Nanobody replacements at a helix-and-loop site on phosphoglycolate phosphatase

The target is phosphoglycolate phosphatase from the bacterium Desulfoplanes formicivorans, an enzyme that removes the phosphate group from 2-phosphoglycolate. The sequence modelled here may be only one domain of it.

Target sequence: MRGIIFDCDGVLFDSKEVNRRYYNALRCALGLPELSLAELEYAHMQTVSRALERIIPRDRMQEVHEVRKELSYKDYIPYLKPAEGLYALLDTLRSRGVRMAVNTNRLDTMEVILERFDLSMYFFPVITSARVVFPKPHPEGIHAILRAWKLGREEVRYIGDSKVDEITAIRAGVRFWAYGNEKLMAHRHIADFWTLKNELVREMA

The binder is a nanobody, a single antibody domain that meets its target mainly through three loops, CDR1, CDR2 and CDR3.

Starting nanobody sequence: QVQLQESGGGLVQAGGSLRLSCAASGSILSADSLTWYRQAPGKQREWVATMRIFEGTAYASSVEGRFTLSRDNAKNTVYLQMNSLKPEDTAVYYCNLMYDMDNYWGQGTQVTVSS

Here is the predicted structure of the unmutated complex.
Amino acid sequence: MRGIIFDCDGVLFDSKEVNRRYYNALRCALGLPELSLAELEYAHMQTVSRALERIIPRDRMQEVHEVRKELSYKDYIPYLKPAEGLYALLDTLRSRGVRMAVNTNRLDTMEVILERFDLSMYFFPVITSARVVFPKPHPEGIHAILRAWKLGREEVRYIGDSKVDEITAIRAGVRFWAYGNEKLMAHRHIADFWTLKNELVREMA
Amino acid sequence: QVQLQESGGGLVQAGGSLRLSCAASGSILSADSLTWYRQAPGKQREWVATMRIFEGTAYASSVEGRFTLSRDNAKNTVYLQMNSLKPEDTAVYYCNLMYDMDNYWGQGTQVTVSS
Repeated sequence: MRGIIFDCDGVLFDSKEVNRRYYNALRCALGLPELSLAELEYAHMQTVSRALERIIPRDRMQEVHEVRKELSYKDYIPYLKPAEGLYALLDTLRSRGVRMAVNTNRLDTMEVILERFDLSMYFFPVITSARVVFPKPHPEGIHAILRAWKLGREEVRYIGDSKVDEITAIRAGVRFWAYGNEKLMAHRHIADFWTLKNELVREMA
Repeated sequence: QVQLQESGGGLVQAGGSLRLSCAASGSILSADSLTWYRQAPGKQREWVATMRIFEGTAYASSVEGRFTLSRDNAKNTVYLQMNSLKPEDTAVYYCNLMYDMDNYWGQGTQVTVSS
């Protein structure tokens, strides 16, 4: 193993508080009650399109577009929380010469987030949906990372928390490690990065 | 099953403007992304601009400041306003809509920029 590719949301960061605040801001602006815990859990694990289908009445979706103009996603970035043990894992991987990249469907906010949390130095390349023709679940982002690293698919692992990531890894032929989601089909399940770091140190010893 | 149809292409002199339209057969309101791509003869398809539902809009560096992506939700239509056109903008322009994990493509509209 010579490289690890990371998804951002639900992997590098716990985004549950951001999602809770953002989706509830939308619902509040429409005069709807806040989401239940079950609804939040569903929305957290889905694409934005699927989440909106569940949490916004179909005949009010146009109102969401207008409300969104008054909301700035960048105001919610401070509520992102780095995953437990993330920095320790990244420092360990870097010290061992393991290459690290990001593959995300985010646009230009990805670089802002990495800078804000002092993560920019760990990752090259950082593939956003602005850097590919086909975002996830298409494997183009992974292929671009493999080309940049000059590594084969067998030398690399992909860490993700969603079905989008699982499908992306399958299509690229890269081994998938599932973070915090036992429902996914993966070669490894990661509970937290402290545990993963300790396991990888033993495996690379 | 969303169907997309591009229109508004044509022949224009360098420095001119065109407005491309992408009409969808279904709602675009909850689409995860709305994207324009282009493909010049003998070249790979190239990303031009994307609008994501919450993150906003991003442009390829080659078109930034000249092209503007917008939409009309009532008409289920996405627009690409292309200003200060250059001969290197000559291509077939394709609209793409991503809903959940599905991608929908139009058939393309030709843009030709003469010097």

Both chains are numbered sequentially along the sequences shown, not by an antibody scheme. The site on the target combines helices and loops. Helical residues include Tyr22, Val48, Ser49, Arg50, Leu52, Glu53, Met61, Gln62, His65, Arg68 and Tyr73; loops contribute Thr47, the stretch from Asn105 to Leu107, and the stretch from Val132 to Pro137. The surface is therefore mixed, with greasy patches beside charged groups of both signs. Every structure described here is a computed model, and every verdict on binding is a prediction drawn from how good the modelled interface looks, not a laboratory measurement. Each mutant is compared with the baseline, the best design reached so far, which at the outset is the starting nanobody.

The first mutant carries Glu55→Tyr in CDR2, and it is expected to be a weaker binder than the baseline, which stays as it is. In the baseline, binder Glu55 lies against target Arg106 and hydrogen-bonds to Thr109 and to the backbone of Leu107. The model does not place Tyr55 reliably, so no new contacts can be read. A likely reason is that tyrosine lacks the negative charge that suits a neighbourhood containing Arg106.

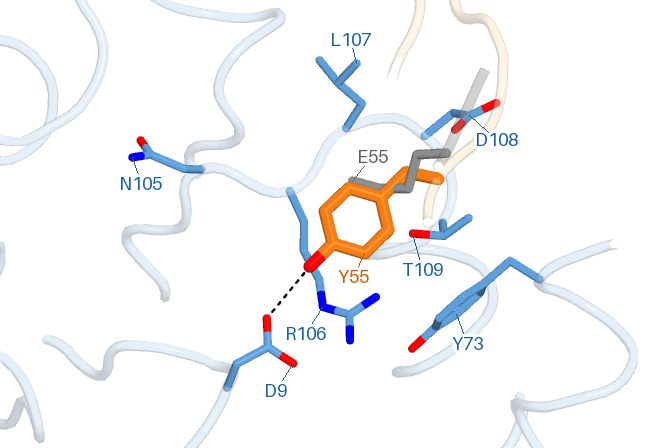
Close-up of Glu55→Tyr near target residues Arg106, Leu107 and Thr109, with the old side chain in gray, the new one in orange and the target's residues in blue. In every panel, a dashed line is a polar contact in that particular model; the text follows the consensus of the predictions, so the two can differ.

In CDR1, Asp32→Asn is predicted to be damaging, and the baseline is kept. Binder Asp32 hydrogen-bonds to target Ser49 and to the backbone of Val48 and Ser49. Asparagine is almost the same size but neutral, and its position is not modelled with confidence. Since size hardly changes, the loss of charge is the plausible cause.

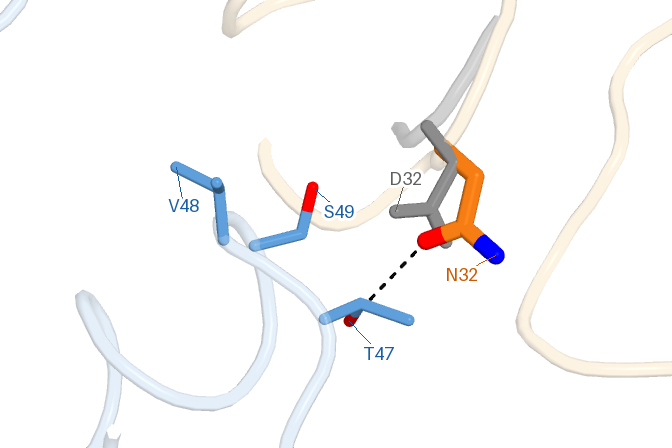
Close-up of Asp32→Asn beside target residues Thr47, Val48 and Ser49.

At the same position, Asp32→Arg also scores below the baseline, which again remains unchanged. The hydrogen bonds of binder Asp32 to target Val48 and Ser49 are those just described, and the placement of Arg32 is too uncertain to show what replaces them. Arginine is longer and reverses the charge, so it probably cannot fill the aspartate's role.

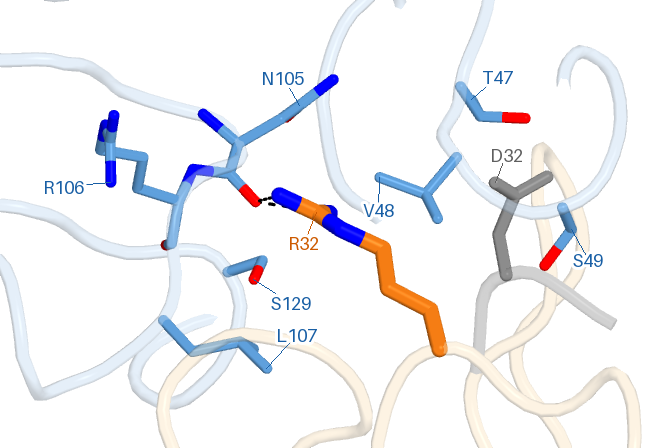
Close-up of Asp32→Arg, with target residues Val48, Ser49, Asn105 and Leu107 among those drawn.

The next mutant has Phe54→Leu in CDR2. It is expected to be a stronger binder and becomes the new baseline. Phe54 packs against target Tyr22, Tyr23 and Val48; Leu54 keeps all three neighbours, adds Leu52, and forms a hydrogen bond from its own backbone to Tyr22. Elsewhere, binder Leu29 gains a backbone hydrogen bond to His65 and binder Ser30 now reaches Glu53, whereas binder Glu55 loses its listed contacts. The smaller, still greasy side chain may simply fit this patch better.

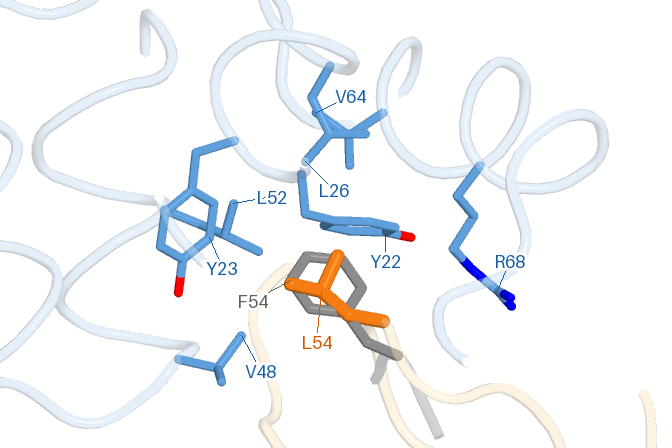
Close-up of Phe54→Leu among target residues Tyr22, Tyr23, Val48 and Leu52.

Met101→Tyr, in CDR3, is predicted to be tolerated: the mutant scores level with the baseline, and Met101 is retained. The methionine packs on target Val164 and Ile167, while the tyrosine packs on Val164 and Thr47. Binder Glu55 also recovers its hydrogen bond to Thr109. One set of contacts appears to be exchanged for another of similar worth, as both side chains are large and can pack against greasy neighbours.

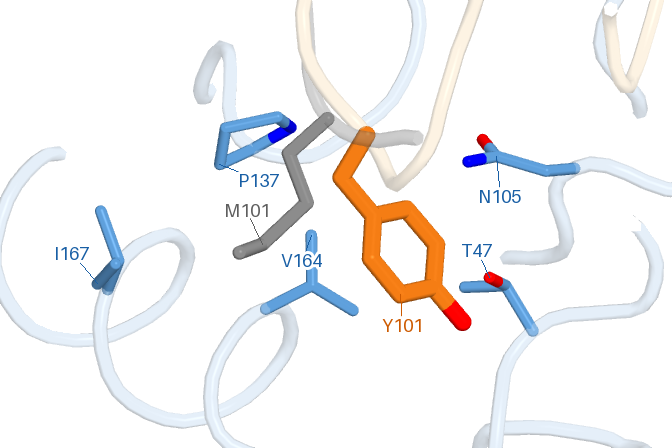
Close-up of Met101→Tyr with target residues Thr47, Val164 and Ile167 among those drawn.

Arg52→Gln, in CDR2, is predicted to be advantageous, and it joins Phe54→Leu in the baseline. Before the replacement, binder Arg52 only packs on target Leu107. Gln52 keeps that packing and adds a hydrogen bond to the backbone of Asn105. Glutamine is shorter and uncharged, so it may offer polarity here without the burden of placing a full charge against a leucine.

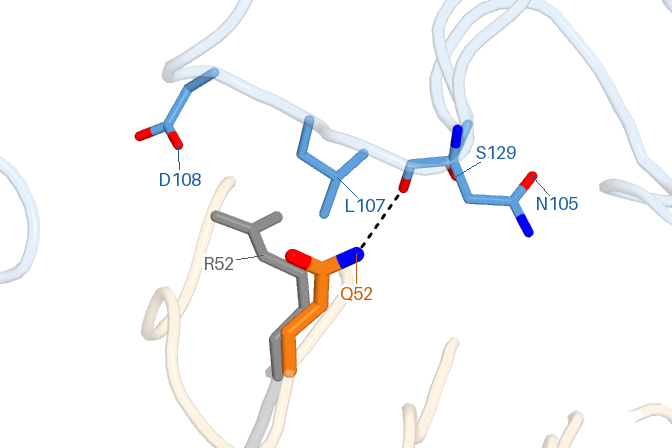
Close-up of Arg52→Gln near target residues Asn105 and Leu107.

Turning to CDR3, Met98→Phe is computed to be unfavorable, and Met98 stays. The methionine packs on target Pro135. The phenylalanine has only marginal contact with Asn105 and Lys136 and no longer rests on the proline. The bulkier, more rigid ring probably fits less well than the flexible methionine.

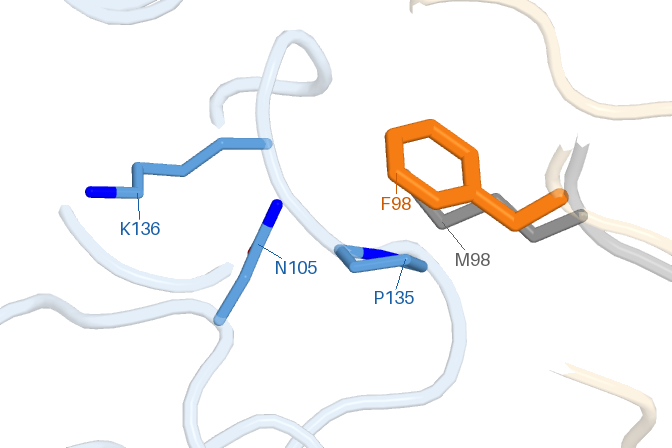
Close-up of Met98→Phe by target residues Asn105, Pro135 and Lys136.

Asp100→Thr, also in CDR3, is predicted to destabilize the complex severely, so the baseline does not change. Binder Asp100 forms a salt bridge with target Arg50, hydrogen-bonds to Thr47, and makes a further hydrogen bond from its backbone to Ser49. Thr100 has no dependable modelled position. Threonine can still hydrogen-bond but carries no charge to pair with the arginine, which is the likely source of the large drop.

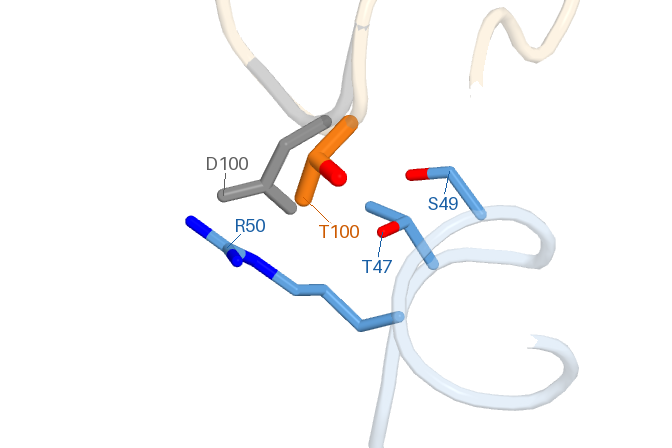
Close-up of Asp100→Thr, the mutant laid onto the earlier design's pose, with target residues Thr47, Ser49 and Arg50.

One residue earlier in the loop, Tyr99→Trp is expected to be a weaker binder, and Tyr99 is kept. The tyrosine packs on target Ser49, Arg50 and Glu53 and hydrogen-bonds to both Arg50 and Glu53. The tryptophan retains all of this except the hydrogen bond to Arg50. A single lost bond is a thin explanation, and the contacts do not settle why the mutant falls behind.

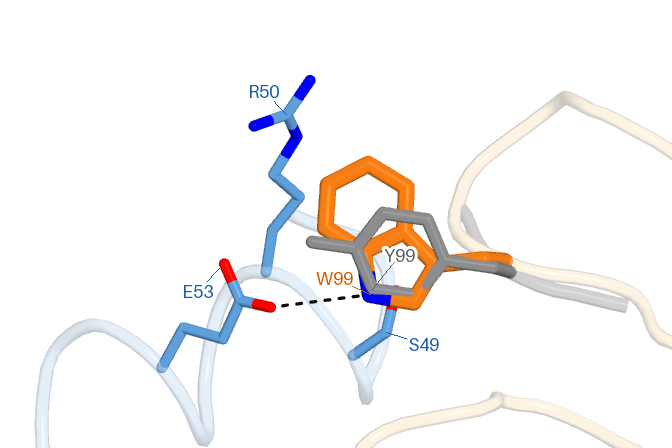
Close-up of Tyr99→Trp against target residues Ser49, Arg50 and Glu53.

Gln52→Leu revisits CDR2 and scores far below the baseline, which therefore keeps its glutamine. Binder Gln52 hydrogen-bonds to the backbone of target Asn105 while packing on Leu107. Leu52 is not placed with confidence. Leucine is similar in size but cannot form a side-chain hydrogen bond, so the missing polarity is the probable reason.

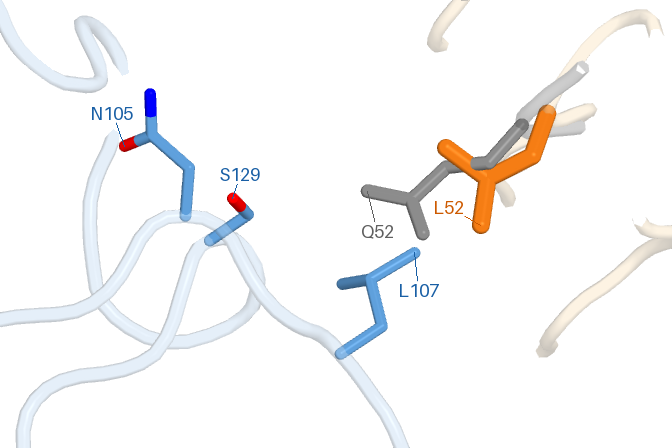
Close-up of Gln52→Leu, the mutant laid onto the earlier design's pose, near target residues Asn105, Leu107 and Ser129.

The next mutant combines Leu29→Val and Asp32→His in CDR1 with Tyr99→Thr in CDR3. Together they are predicted to be highly damaging, and none is carried forward. The model shifts the nanobody to a different pose: Val29 has no lasting contact with the target, His32 keeps a hydrogen bond to Ser49 but leans on Leu107, and Thr99 now sits near Leu107, Arg68 and Asp108. All three side chains lose size or charge that the old pose used, but the combination cannot show which loss matters most.

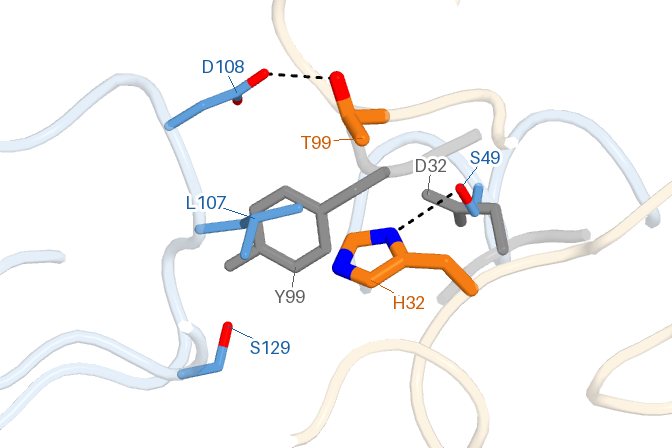
Close-up of Tyr99→Thr and Asp32→His, the old binder laid onto the new pose, with target residues Ser49, Leu107, Asp108 and Ser129.

Another triple mutant joins Ser30→Asn and Ala31→Val in CDR1 to Met101→Tyr in CDR3. It is expected to be a stronger binder, and all three replacements enter the baseline. Binder Ser30 bonds to target Glu53, whereas Asn30 hydrogen-bonds to the backbone of Ser49 and packs on Ser49 and Met61. Val31 only grazes Ser49, where Ala31 had no steady contact. Tyr101 gives up Ile167 but gains Thr47, keeping Pro137 and Val164. Met101→Tyr made little difference alone in an earlier baseline, so the gain may owe more to CDR1 or to the combination; the contacts cannot divide it.

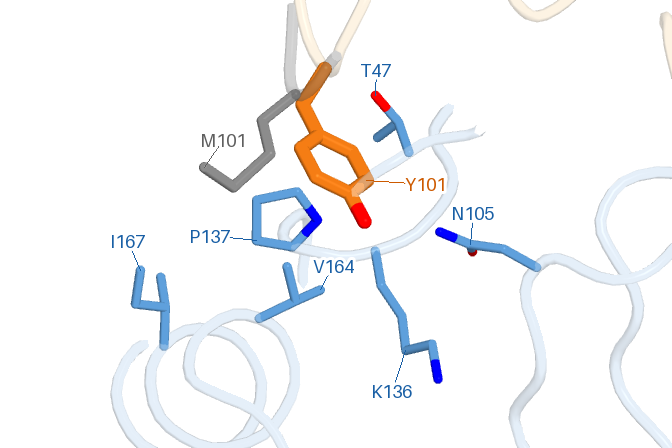
Close-up of Met101→Tyr near target residues Thr47, Pro137, Val164 and Ile167.

Asn30→Phe, Gln52→Tyr and Tyr99→Arg are then made together, one in each CDR. The mutant is computed to be strongly unfavorable, and the baseline stands. Phe30 packs on target Leu52, Glu53, Arg58 and Met61 but loses the hydrogen bond to Ser49. Tyr52 still packs on Leu107, while Arg99 retains only slight contact with Ser49. Binder Asp32 also loses its bond to the backbone of Val48. More greasy surface at position 30 evidently does not offset the other changes, though no single replacement can be blamed.

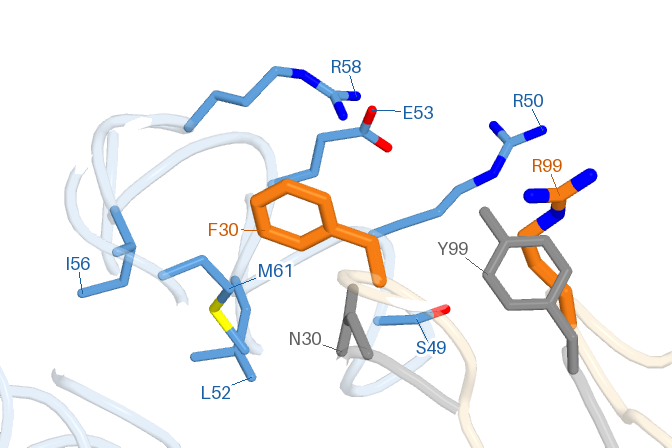
Close-up of Asn30→Phe and Tyr99→Arg, with target residues Ser49, Glu53, Arg58 and Met61 among those drawn.

With Leu54→Glu in CDR2, the complex is predicted to be greatly destabilized, and Leu54 is retained. The leucine packs on target Tyr22, Val48 and Tyr73; the glutamate keeps the last two but loses Tyr22. A charged side chain is poorly suited to such a largely greasy setting, which probably explains the fall.

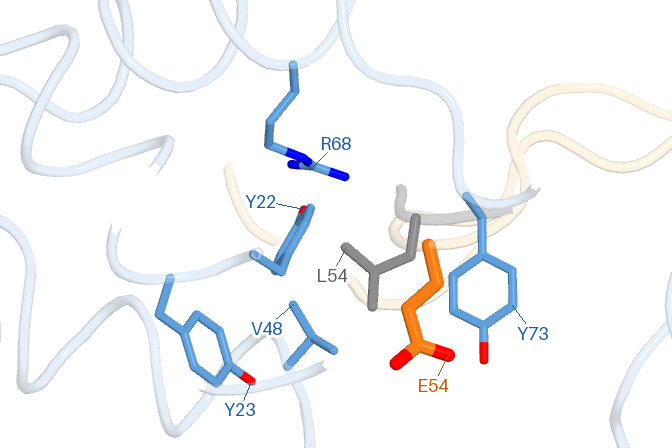
Close-up of Leu54→Glu among target residues Tyr22, Val48 and Tyr73.

Asp100→Arg, in CDR3, scores far below the baseline, and the aspartate remains. In place of a salt bridge with target Arg50 and a hydrogen bond to Thr47, Arg100 sets its positive charge close to that of Arg50. It does form a salt bridge with Glu53, but this apparently fails to compensate for the repulsion.

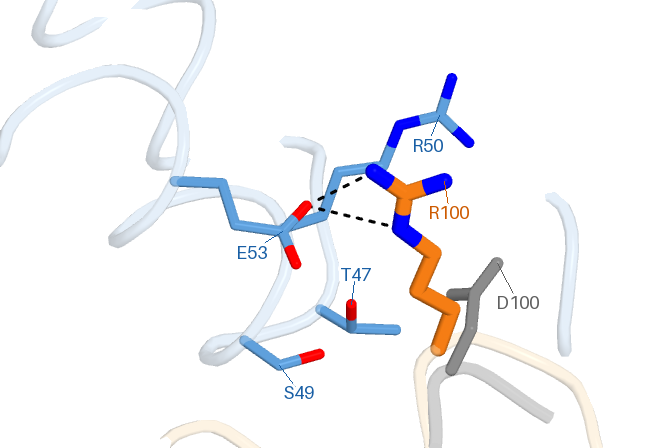
Close-up of Asp100→Arg beside target residues Thr47, Arg50 and Glu53.

Tyr99→Arg, now tested alone, is predicted to be neutral, and the baseline keeps its tyrosine. Arg99 merely grazes target Ser49, giving up the packing and hydrogen bonds that Tyr99 makes with Arg50 and Glu53. New hydrogen bonds from binder Tyr37 to the backbone of Val132 and from binder Asn73 to Gln62 may make up the difference. This replacement alone therefore does not account for the failure of the triple mutant that contained it.

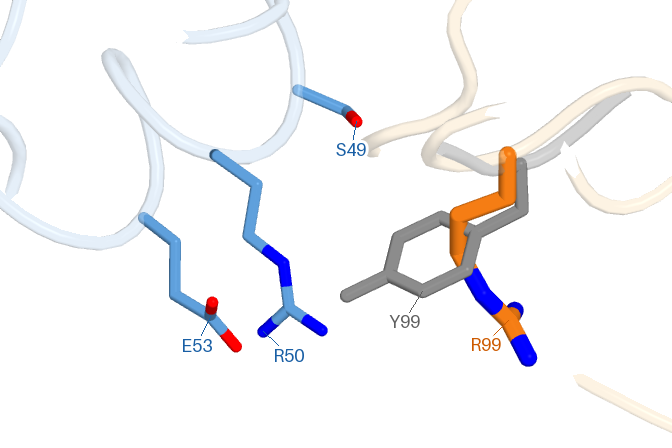
Close-up of Tyr99→Arg near target residues Ser49, Arg50 and Glu53.

Val31→Pro, in CDR1, is expected to be a weaker binder, so Val31 stays. Both side chains only skim target Ser49, but neighbouring contacts suffer: binder Asn30 loses its packing and hydrogen bond at Ser49, and binder Leu29 loses its packing on Gln62. Proline's rigid backbone may disturb the loop around it.

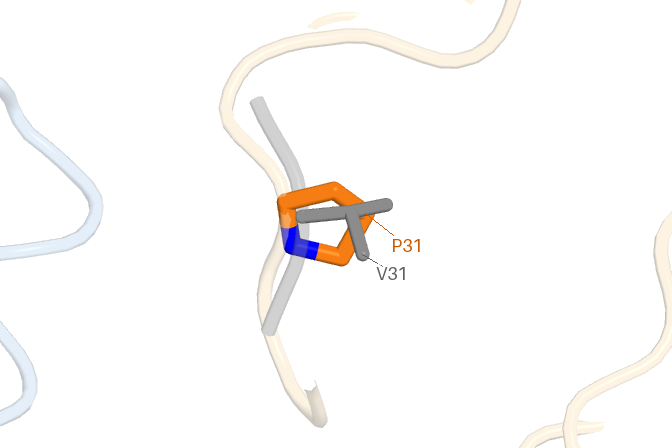
Close-up of Val31→Pro, with no target residue close enough to be drawn.

Leu29→Tyr, also in CDR1, scores about level with the baseline, which is left unchanged. Leu29 packs on target Met61, Gln62 and His65. Tyr29 concentrates on Gln62, both packing and hydrogen-bonding, and its backbone bonds to Arg68. Polar contact seems to replace greasy contact at little net cost.

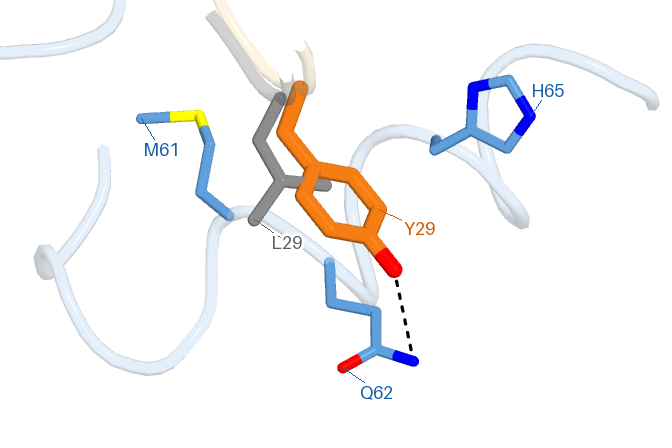
Close-up of Leu29→Tyr near target residues Met61, Gln62 and His65.

The best design overall is thus the baseline carrying Ser30→Asn, Ala31→Val, Arg52→Gln, Phe54→Leu and Met101→Tyr. It is predicted to be a far stronger binder than the starting nanobody, with a confidently modelled interface.

Final nanobody sequence: QVQLQESGGGLVQAGGSLRLSCAASGSILNVDSLTWYRQAPGKQREWVATMQILEGTAYASSVEGRFTLSRDNAKNTVYLQMNSLKPEDTAVYYCNLMYDYDNYWGQGTQVTVSS

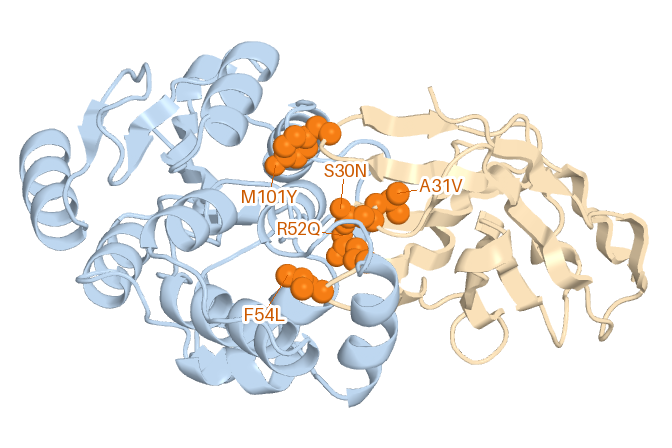
The whole final complex, with the target in pale blue, the binder in pale orange and the side chains that differ from the start as orange spheres.

Taken together, the predictions favor a binder that matches charge at a few points and greasy surface at others. Position 100 calls for a negative side chain facing target Arg50; neutral threonine and positive arginine both do very badly. Position 32 likewise favors aspartate beside Val48 and Ser49. Position 55 favors glutamate over tyrosine near Arg106, although its contacts vary between models. Position 54 wants a compact greasy side chain against Tyr22 and Val48: leucine surpasses phenylalanine, and glutamate is to be avoided. Position 52 favors neutral, polar glutamine by Asn105 and Leu107 over arginine or leucine; tyrosine there appears only in a failed combination. Position 29 accepts leucine or tyrosine, position 101 methionine or tyrosine, and position 99 tyrosine or arginine, though not tryptophan. Methionine is preferred to phenylalanine at position 98. Asparagine at 30 and valine at 31 belong to a favorable trio whose separate merits remain unresolved, but proline at 31 is best avoided.